Biochemist: Which surface does the binder cover? The target is the DUF721 domain-containing protein from Ornithobacterium rhinotracheale, and the binder is a nanobody, numbered sequentially rather than by an antibody scheme.

Target: MKKKQNLVSLAEGLSNFVDKYGYRNQVKESQVIDAWHVQMGDFVKNMTETIFVKNQVLYVRLTSPAFKSEFSYGKAKIIAHINESLGEEYLKDVHFI

Starting nanobody: EVQLVESGGGLVQPGRSLTLSCAASGFTVGPIAMGWYRQAPGKQRELVAAILPRGIDYADSVKGRFTISRDNAKNSIYLQMNSLRPEDTALYYCAAFLETPTGFLDYWGQGTQVTVSS

Here is the predicted structure of the unmutated complex.
């Protein structure tokens, strides 16, 4: 019983540590990237050179200029699907670099 | 049910040609983004050629030698591979990227082996 109470208290302490050092933002950014990969699948993953999130904007570099163009025209739908997957309006934009 | 079936792989000598075929069922290939990928042993899978309603892309290593095409009557895409090199040796996959009302889905064939060797 004491080990279980200590685990709950330790888990609360770890949550506070994450908040204190800004680790929460890194978790959100990772969740956006994961949602992108789930939504787009291996087809797009296997043409992705670079992917990261900065200031709630997802940046993606693709090896295919044609797909860059297609996704740029349809990015509003992509943003909506990612935010729906996260359960909140977190992602503001997607930039194809 | 969506299915992609590749065929046309084999063992060929350098400088020769092969045509890969990908027969699709469960969807119409015309309005769909499709592509050929390849994976050599110990390497990451890479895009070789993509065909979209608005354009065609090729990997730099195959430009001028490979041609992707679509035949809507046969519901198939093709990869014409000319001037084959040992470096083209790989398992070649056909893939499709479908937009649905709720997102995107990708489908993959099982692959066809191309071996270029003396």
């Amino acid at each position: 019983m004491k080990k279980k109470q200590n685990l709950v208290s330790l888990a609360e302490g770890l949550s506070n540590f994450v908040d204190k050092y800004g680790y929460r933002n890194q978790v959100k950014e990772s969740q956006v990237i994961d949602a992108w990969h789930v939504q787009m699948g291996d087809f797009v993953k296997n043409m992705t050179e670079t992917i990261f999130v900065k200031n709630q904007v997802l940046y993606v570099r693709l090896t295919s200029p044609a797909f860059k163009s297609e996704f740029s025209y349809g990015k509003a739908k992509i943003i909506a699907h990612i935010n729906e997957s996260l359960g909140e309006e977190y992602l503001k934009d997607v930039h194809f670099i | 049910e969506v299915q992609l079936v590749e065929s046309g792989g084999g063992l060929v000598q350098p400088g020769r040609s092969l045509t890969l075929s990908c027969a699709a069922s469960g969807f119409t290939v015309g309005p769909i983004a499709m592509g050929w990928y390849r994976q050599a042993p110990g390497k990451q899978r890479e895009l070789v050629a993509a065909i979209l309603p608005r354009g065609i892309d090729y990997a730099d290593s195959v430009k001028g030698r490979f041609t992707i095409s679509r035949d809507n009557a046969k519901n198939s895409i093709y990869l014409q591979m000319n001037s084959l090199r040992p470096e083209d040796t790989a398992l070649y996959y056909c893939a499709a990227f479908l937009e649905t009302p709720t997102g995107f889905l990708d489908y993959w064939g099982q692959g066809t082996q191309v071996t270029v060797s003396s």

Structural biologist: It covers a mostly helical surface, including the target's Q39 to M47 and S64 to F71. All structures here are computed, and each change in binding reflects a model's assessment of the interface, not a measurement. Each variant is made from the best design so far, which we call the template.

Biochemist: What consequence does M34W, in the binder's CDR1, have for binding?

Structural biologist: Predicted binding becomes stronger, and this variant becomes the template. Both side chains only graze target F43, but neighbouring binder A33 now rests against that ring, so the benefit may be indirect.

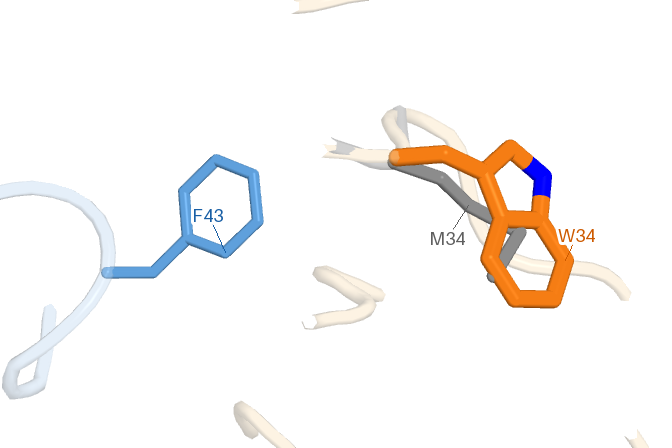
M34W beside target F43, with the old side chain gray, the new one orange and the target blue. Only one of the repeated predictions is pictured each time, with dashes for its possible hydrogen bonds; the text goes by what most predictions agree on, which may be fewer bonds.

Biochemist: What does W34V do to the strength of the complex?

Structural biologist: It weakens the modelled complex, so W34 stays. Valine loses the glancing contact with target F43, although binder P53 gains one with target E70. The larger residue may support the loop better.

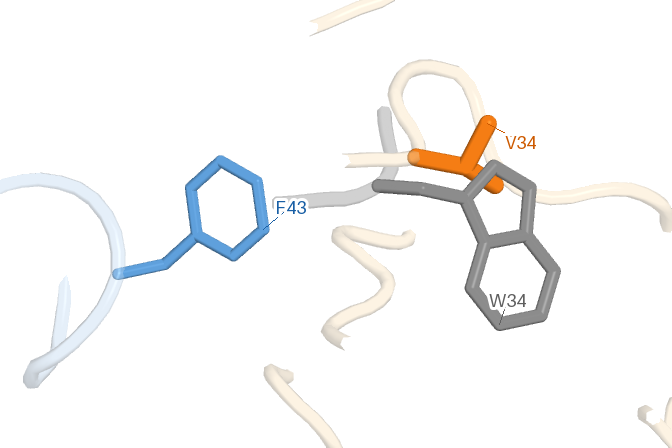
W34V, shown with target F43.

Biochemist: If we introduce F97L in CDR3, should we expect the binder to improve?

Structural biologist: No, expect a decline. Phenylalanine sits among the target's M40, F43, V44, F67 and F71, whereas leucine reaches only F43 and F67. It seems too small for this hydrophobic patch, even with binder F104 picking up target F71.

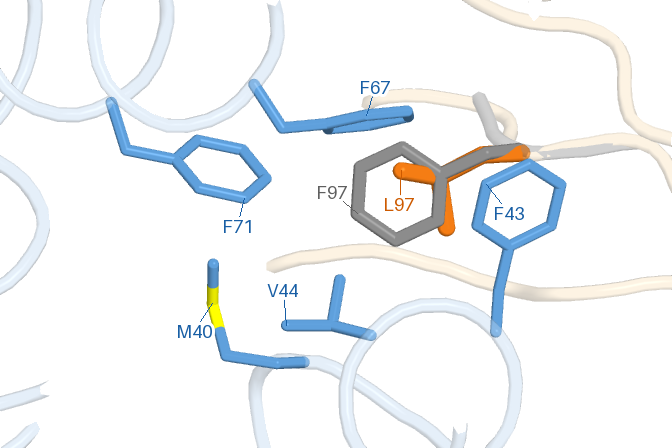
F97L among target M40, F43, V44, F67 and F71.

Biochemist: Is G30D, in CDR1, a favourable replacement?

Structural biologist: Yes, the predicted gain is large, and D30 joins the template. Neither residue makes a steady contact with the target. Elsewhere, binder E99 gains a hydrogen bond to target H81, binder L47 shifts from target M47 to F67, and binder D57 loses its bond to the backbone of target A66. These mixed changes do not readily explain the gain.

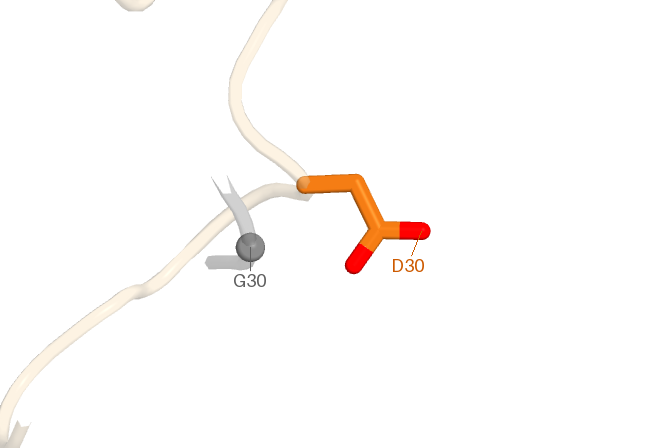
G30D, with no target residue near enough to draw.

Biochemist: How does L52N, in CDR2, affect binding?

Structural biologist: Predicted binding becomes far weaker. Leucine lies against target A66, F67 and E70, and a polar amide probably replaces that nonpolar contact poorly. The variant cannot be placed reliably on the target, so its own contacts are unknown.

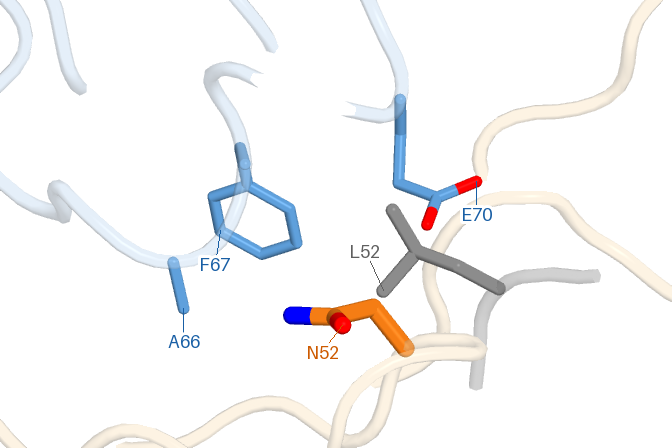
L52N near target A66, F67 and E70.

Biochemist: What does P53R do to the complex?

Structural biologist: Nothing notable in the prediction, so the template keeps proline. Proline rests against target E70, while arginine only brushes it. An opposite charge nearby does not guarantee a salt bridge.

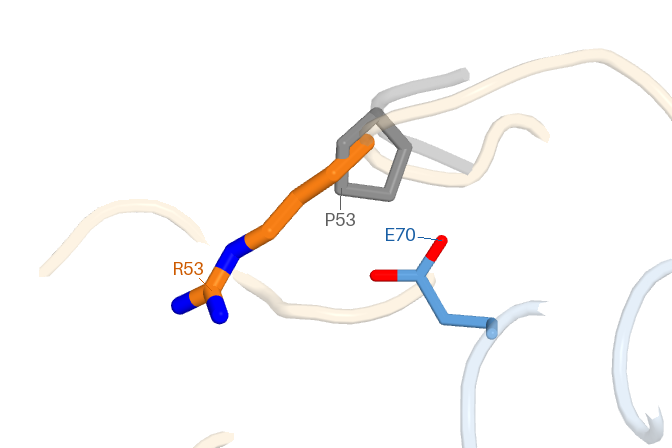
P53R beside target E70.

Biochemist: Should we expect an improvement from A33R in CDR1?

Structural biologist: Yes, an improvement is expected, and R33 is carried forward. Alanine touches target F43 and F67. Arginine gives up F43, keeps F67 and forms a salt bridge with target E70, apparently suiting a spot where a ring adjoins an acid. Binder R54 also gains a hydrogen bond to target S69.

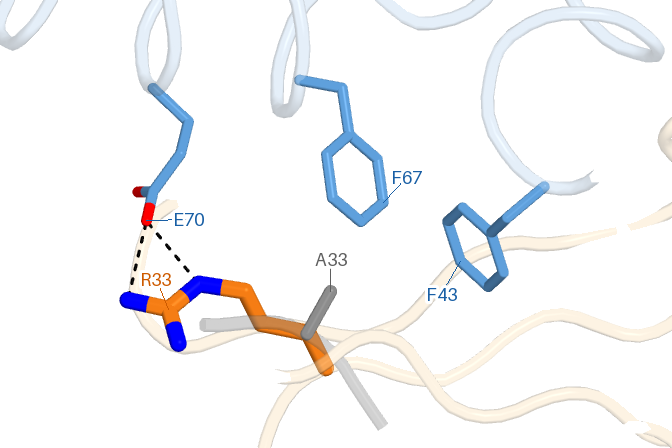
A33R with target F43, F67 and E70.

Biochemist: Could you say whether F104L, in CDR3, is favourable?

Structural biologist: It is predicted to be unfavourable. In the template, the ring spans target Q39, M40 and I78, but leucine retains only M40. Binder E99 and T100 also lose their salt bridge and backbone hydrogen bond to target K77, suggesting that the ring helps position the loop.

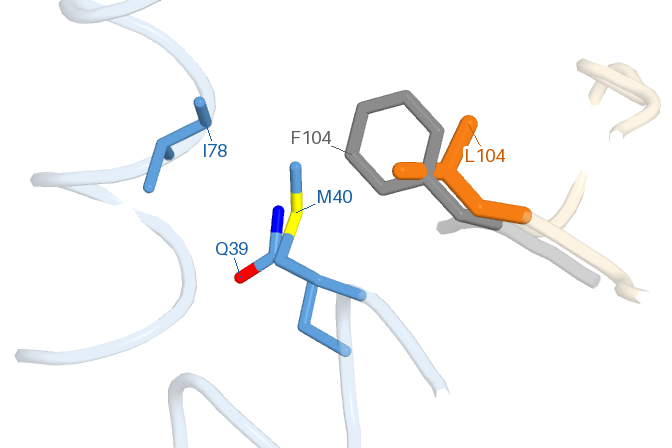
F104L with target Q39, M40 and I78.

Biochemist: What consequence does D57F have, in CDR2?

Structural biologist: Computed binding becomes much weaker. In the template, aspartate nestles against target S64, P65 and A66, hydrogen bonding to S64 and the A66 backbone. Phenylalanine cannot make those bonds, which may be why no dependable arrangement of the complex emerges.

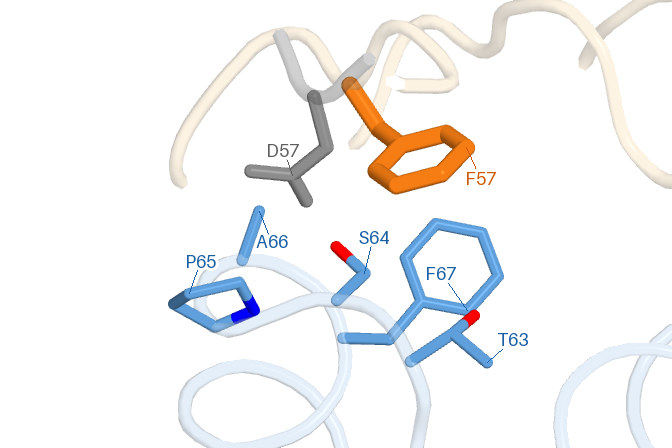
D57F beside target T63 through F67.

Biochemist: And what does the smaller replacement D57V do?

Structural biologist: It greatly weakens the predicted complex too. Valine touches target F67 but has neither hydrogen bond, and binder R54 loses its salt bridge with target E70. That points to lost polar contacts more than excess bulk.

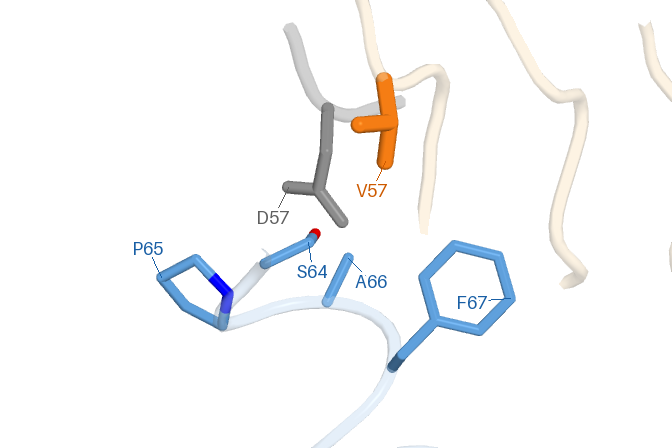
D57V with target S64, P65, A66 and F67.

Biochemist: If we introduce G35V in CDR1, should the binder improve?

Structural biologist: No, expect a steep decline. Glycine hardly reaches target F43, while valine presses against both F43 and F67. However, binder R33 loses target F67, binder R54 loses its salt bridge with target E70, and binder F104 loses target Q39. The added side chain may push its surroundings out of place.

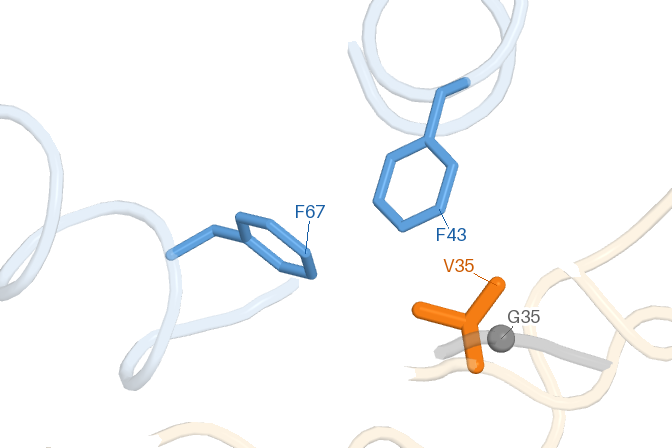
G35V next to target F43 and F67.

Biochemist: Is L52R a favourable change for binding?

Structural biologist: No, it is predicted to be highly unfavourable. Leucine's fit against target A66, F67 and E70 gives way to an uncertain placement. As with asparagine, a polar group seems unsuitable here, despite the nearby acid.

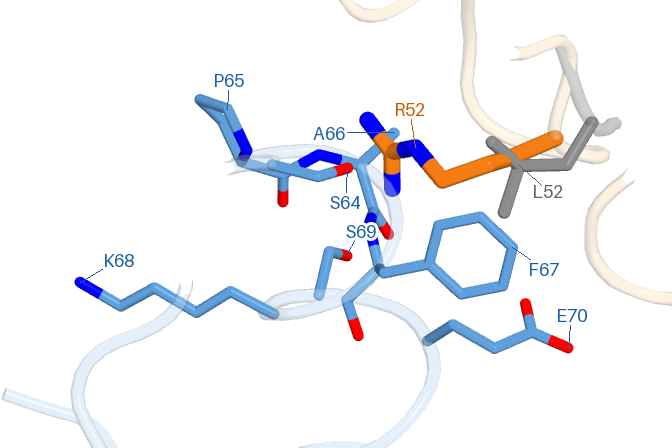
L52R laid onto the template's pose, with target S64 through E70.

Biochemist: What happens to binding with G35E?

Structural biologist: It becomes far weaker in the prediction, with no trustworthy binding geometry. Where glycine just skims target F43, glutamate would put bulk and charge beside an aromatic ring. Together with valine, this suggests there is little room.

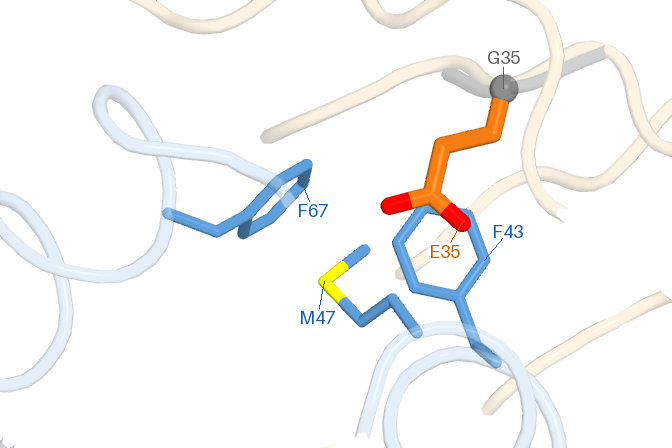
G35E laid onto the template's pose, with target F43, M47 and F67.

Biochemist: What does R33F do to the strength of the complex?

Structural biologist: It sharply weakens the modelled complex. Phenylalanine contacts target F43 and F67 but gives up the salt bridge with target E70, and binder R54 loses its hydrogen bond to target S69. Arginine's advantage therefore seems to involve charge, beyond simply filling space.

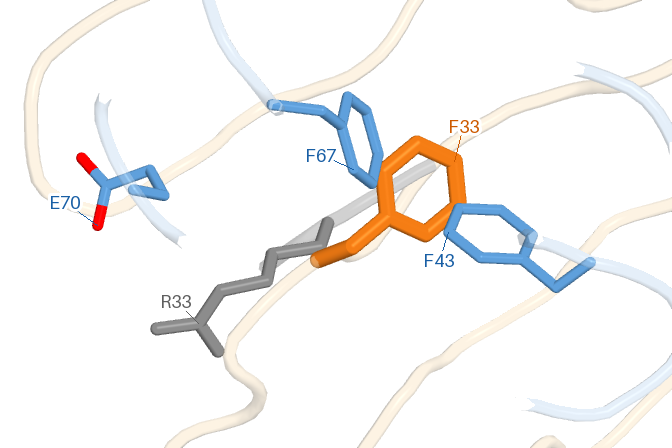
R33F with target F43, F67 and E70.

Biochemist: Would D106A, in CDR3, improve the binder?

Structural biologist: No, expect a large decline. Aspartate lies against target G41 and F43 and hydrogen bonds to the backbone of target D42 and F43. Alanine's side chain cannot supply those bonds, a plausible reason why the variant has no convincing placement.

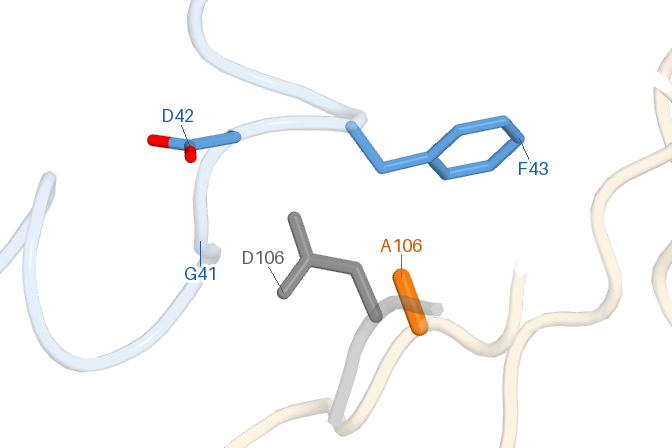
D106A near target G41, D42 and F43.

Biochemist: Is E99D, in the same loop, favourable?

Structural biologist: It is predicted to be neutral, so E99 stays. Both acids form a salt bridge with target K77, whose flexible side chain can probably accommodate the shorter reach.

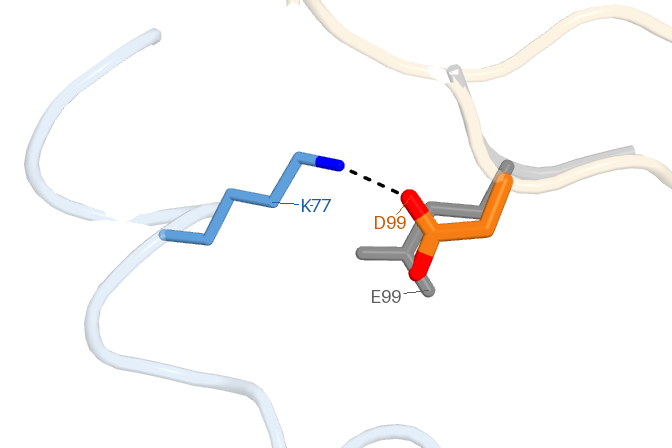
E99D beside target K77.

Biochemist: What consequence does T100E have?

Structural biologist: Essentially none for predicted binding, and the template is unchanged. Both residues make a backbone hydrogen bond with target K77, so the side chain seems to matter little. Binder R45 gains a salt bridge with target D42, without evident benefit.

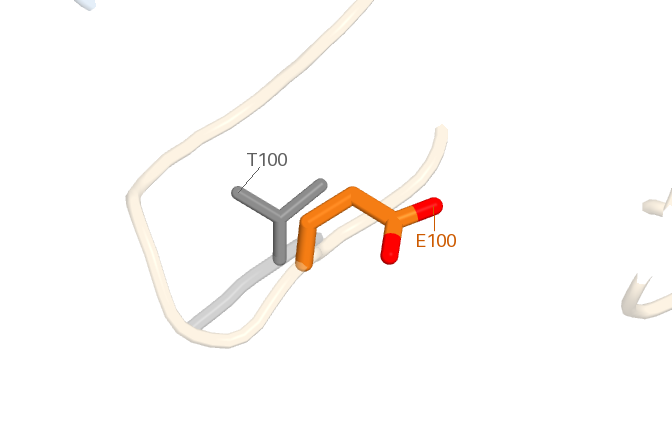
T100E, with no target residue close enough to be shown.

Biochemist: What does D106W do to the complex?

Structural biologist: It weakens it severely in the prediction, leaving the binder's position unresolved. Tryptophan cannot reproduce aspartate's bonds to the backbone of target D42 and F43. Since small and large replacements both fare badly, the carboxylate is probably what counts.

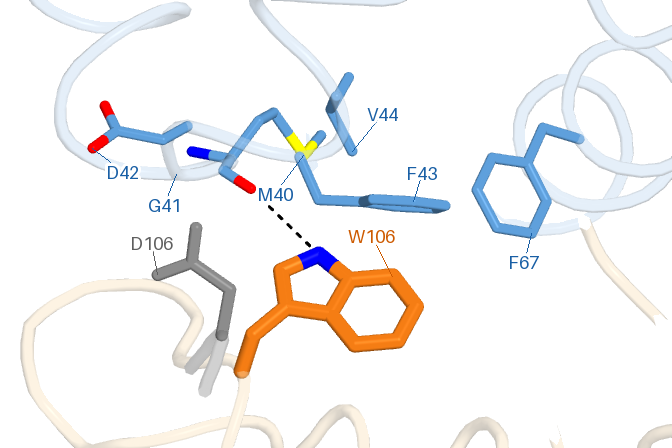
D106W with target M40 through V44, and F67.

Biochemist: Should we expect the binder to improve with D57I?

Structural biologist: No, expect a major decline, with no reliable picture of the new contacts. Like phenylalanine and valine, isoleucine lacks the oxygens that bond to target S64 and the A66 backbone, the likely shared cause.

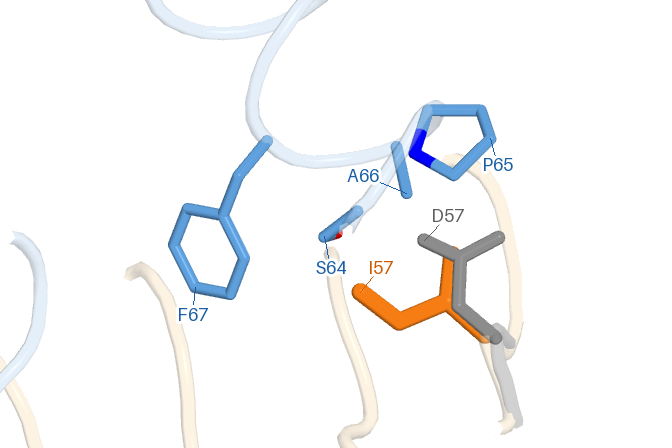
D57I laid onto the template's pose, with target S64, P65, A66 and F67.

Biochemist: Which design comes out best overall?

Structural biologist: The one carrying G30D, A33R and M34W. It is predicted to bind far better than the starting nanobody, and its interface is modelled with confidence.

Its sequence is: EVQLVESGGGLVQPGRSLTLSCAASGFTVDPIRWGWYRQAPGKQRELVAAILPRGIDYADSVKGRFTISRDNAKNSIYLQMNSLRPEDTALYYCAAFLETPTGFLDYWGQGTQVTVSS

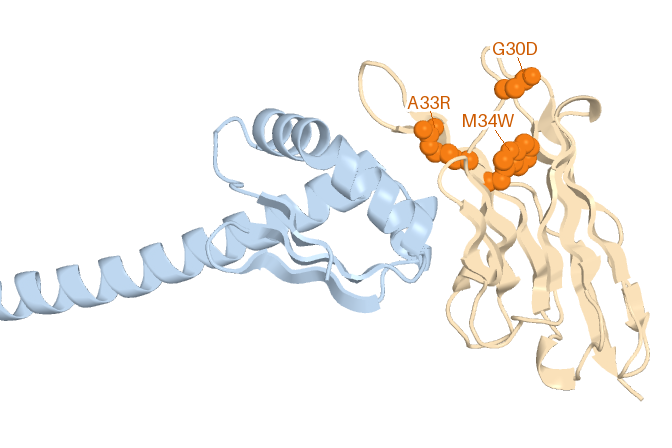
The whole final complex, with the target pale blue, the binder pale orange and side chains that differ from the start as orange spheres.

Biochemist: So what does this target want from a binder?

Structural biologist: The predictions favour a hydrophobic centre with well-placed polar contacts around it. Aromatic rings at binder F97 and F104 cover target M40, F43, V44, F71 and I78, and leucine does less well at either position. Nonpolar binder L52 covers target A66 and F67. The framework's Y37 and W108 also meet target F43, though no variant tests them.

Around that centre, the predictions favour aspartates at binder positions 57 and 106, bonding to the target's backbone, and arginine at 33, pairing with target E70. Either acid serves at binder position 99, opposite target K77. Binder D30 and W34 are favoured too, apparently indirectly.

They argue against replacing binder D57 or D106 with hydrophobic residues, swapping R33 for phenylalanine, making L52 polar, or adding bulk at G35, where even new hydrophobic contacts come with much weaker predicted binding.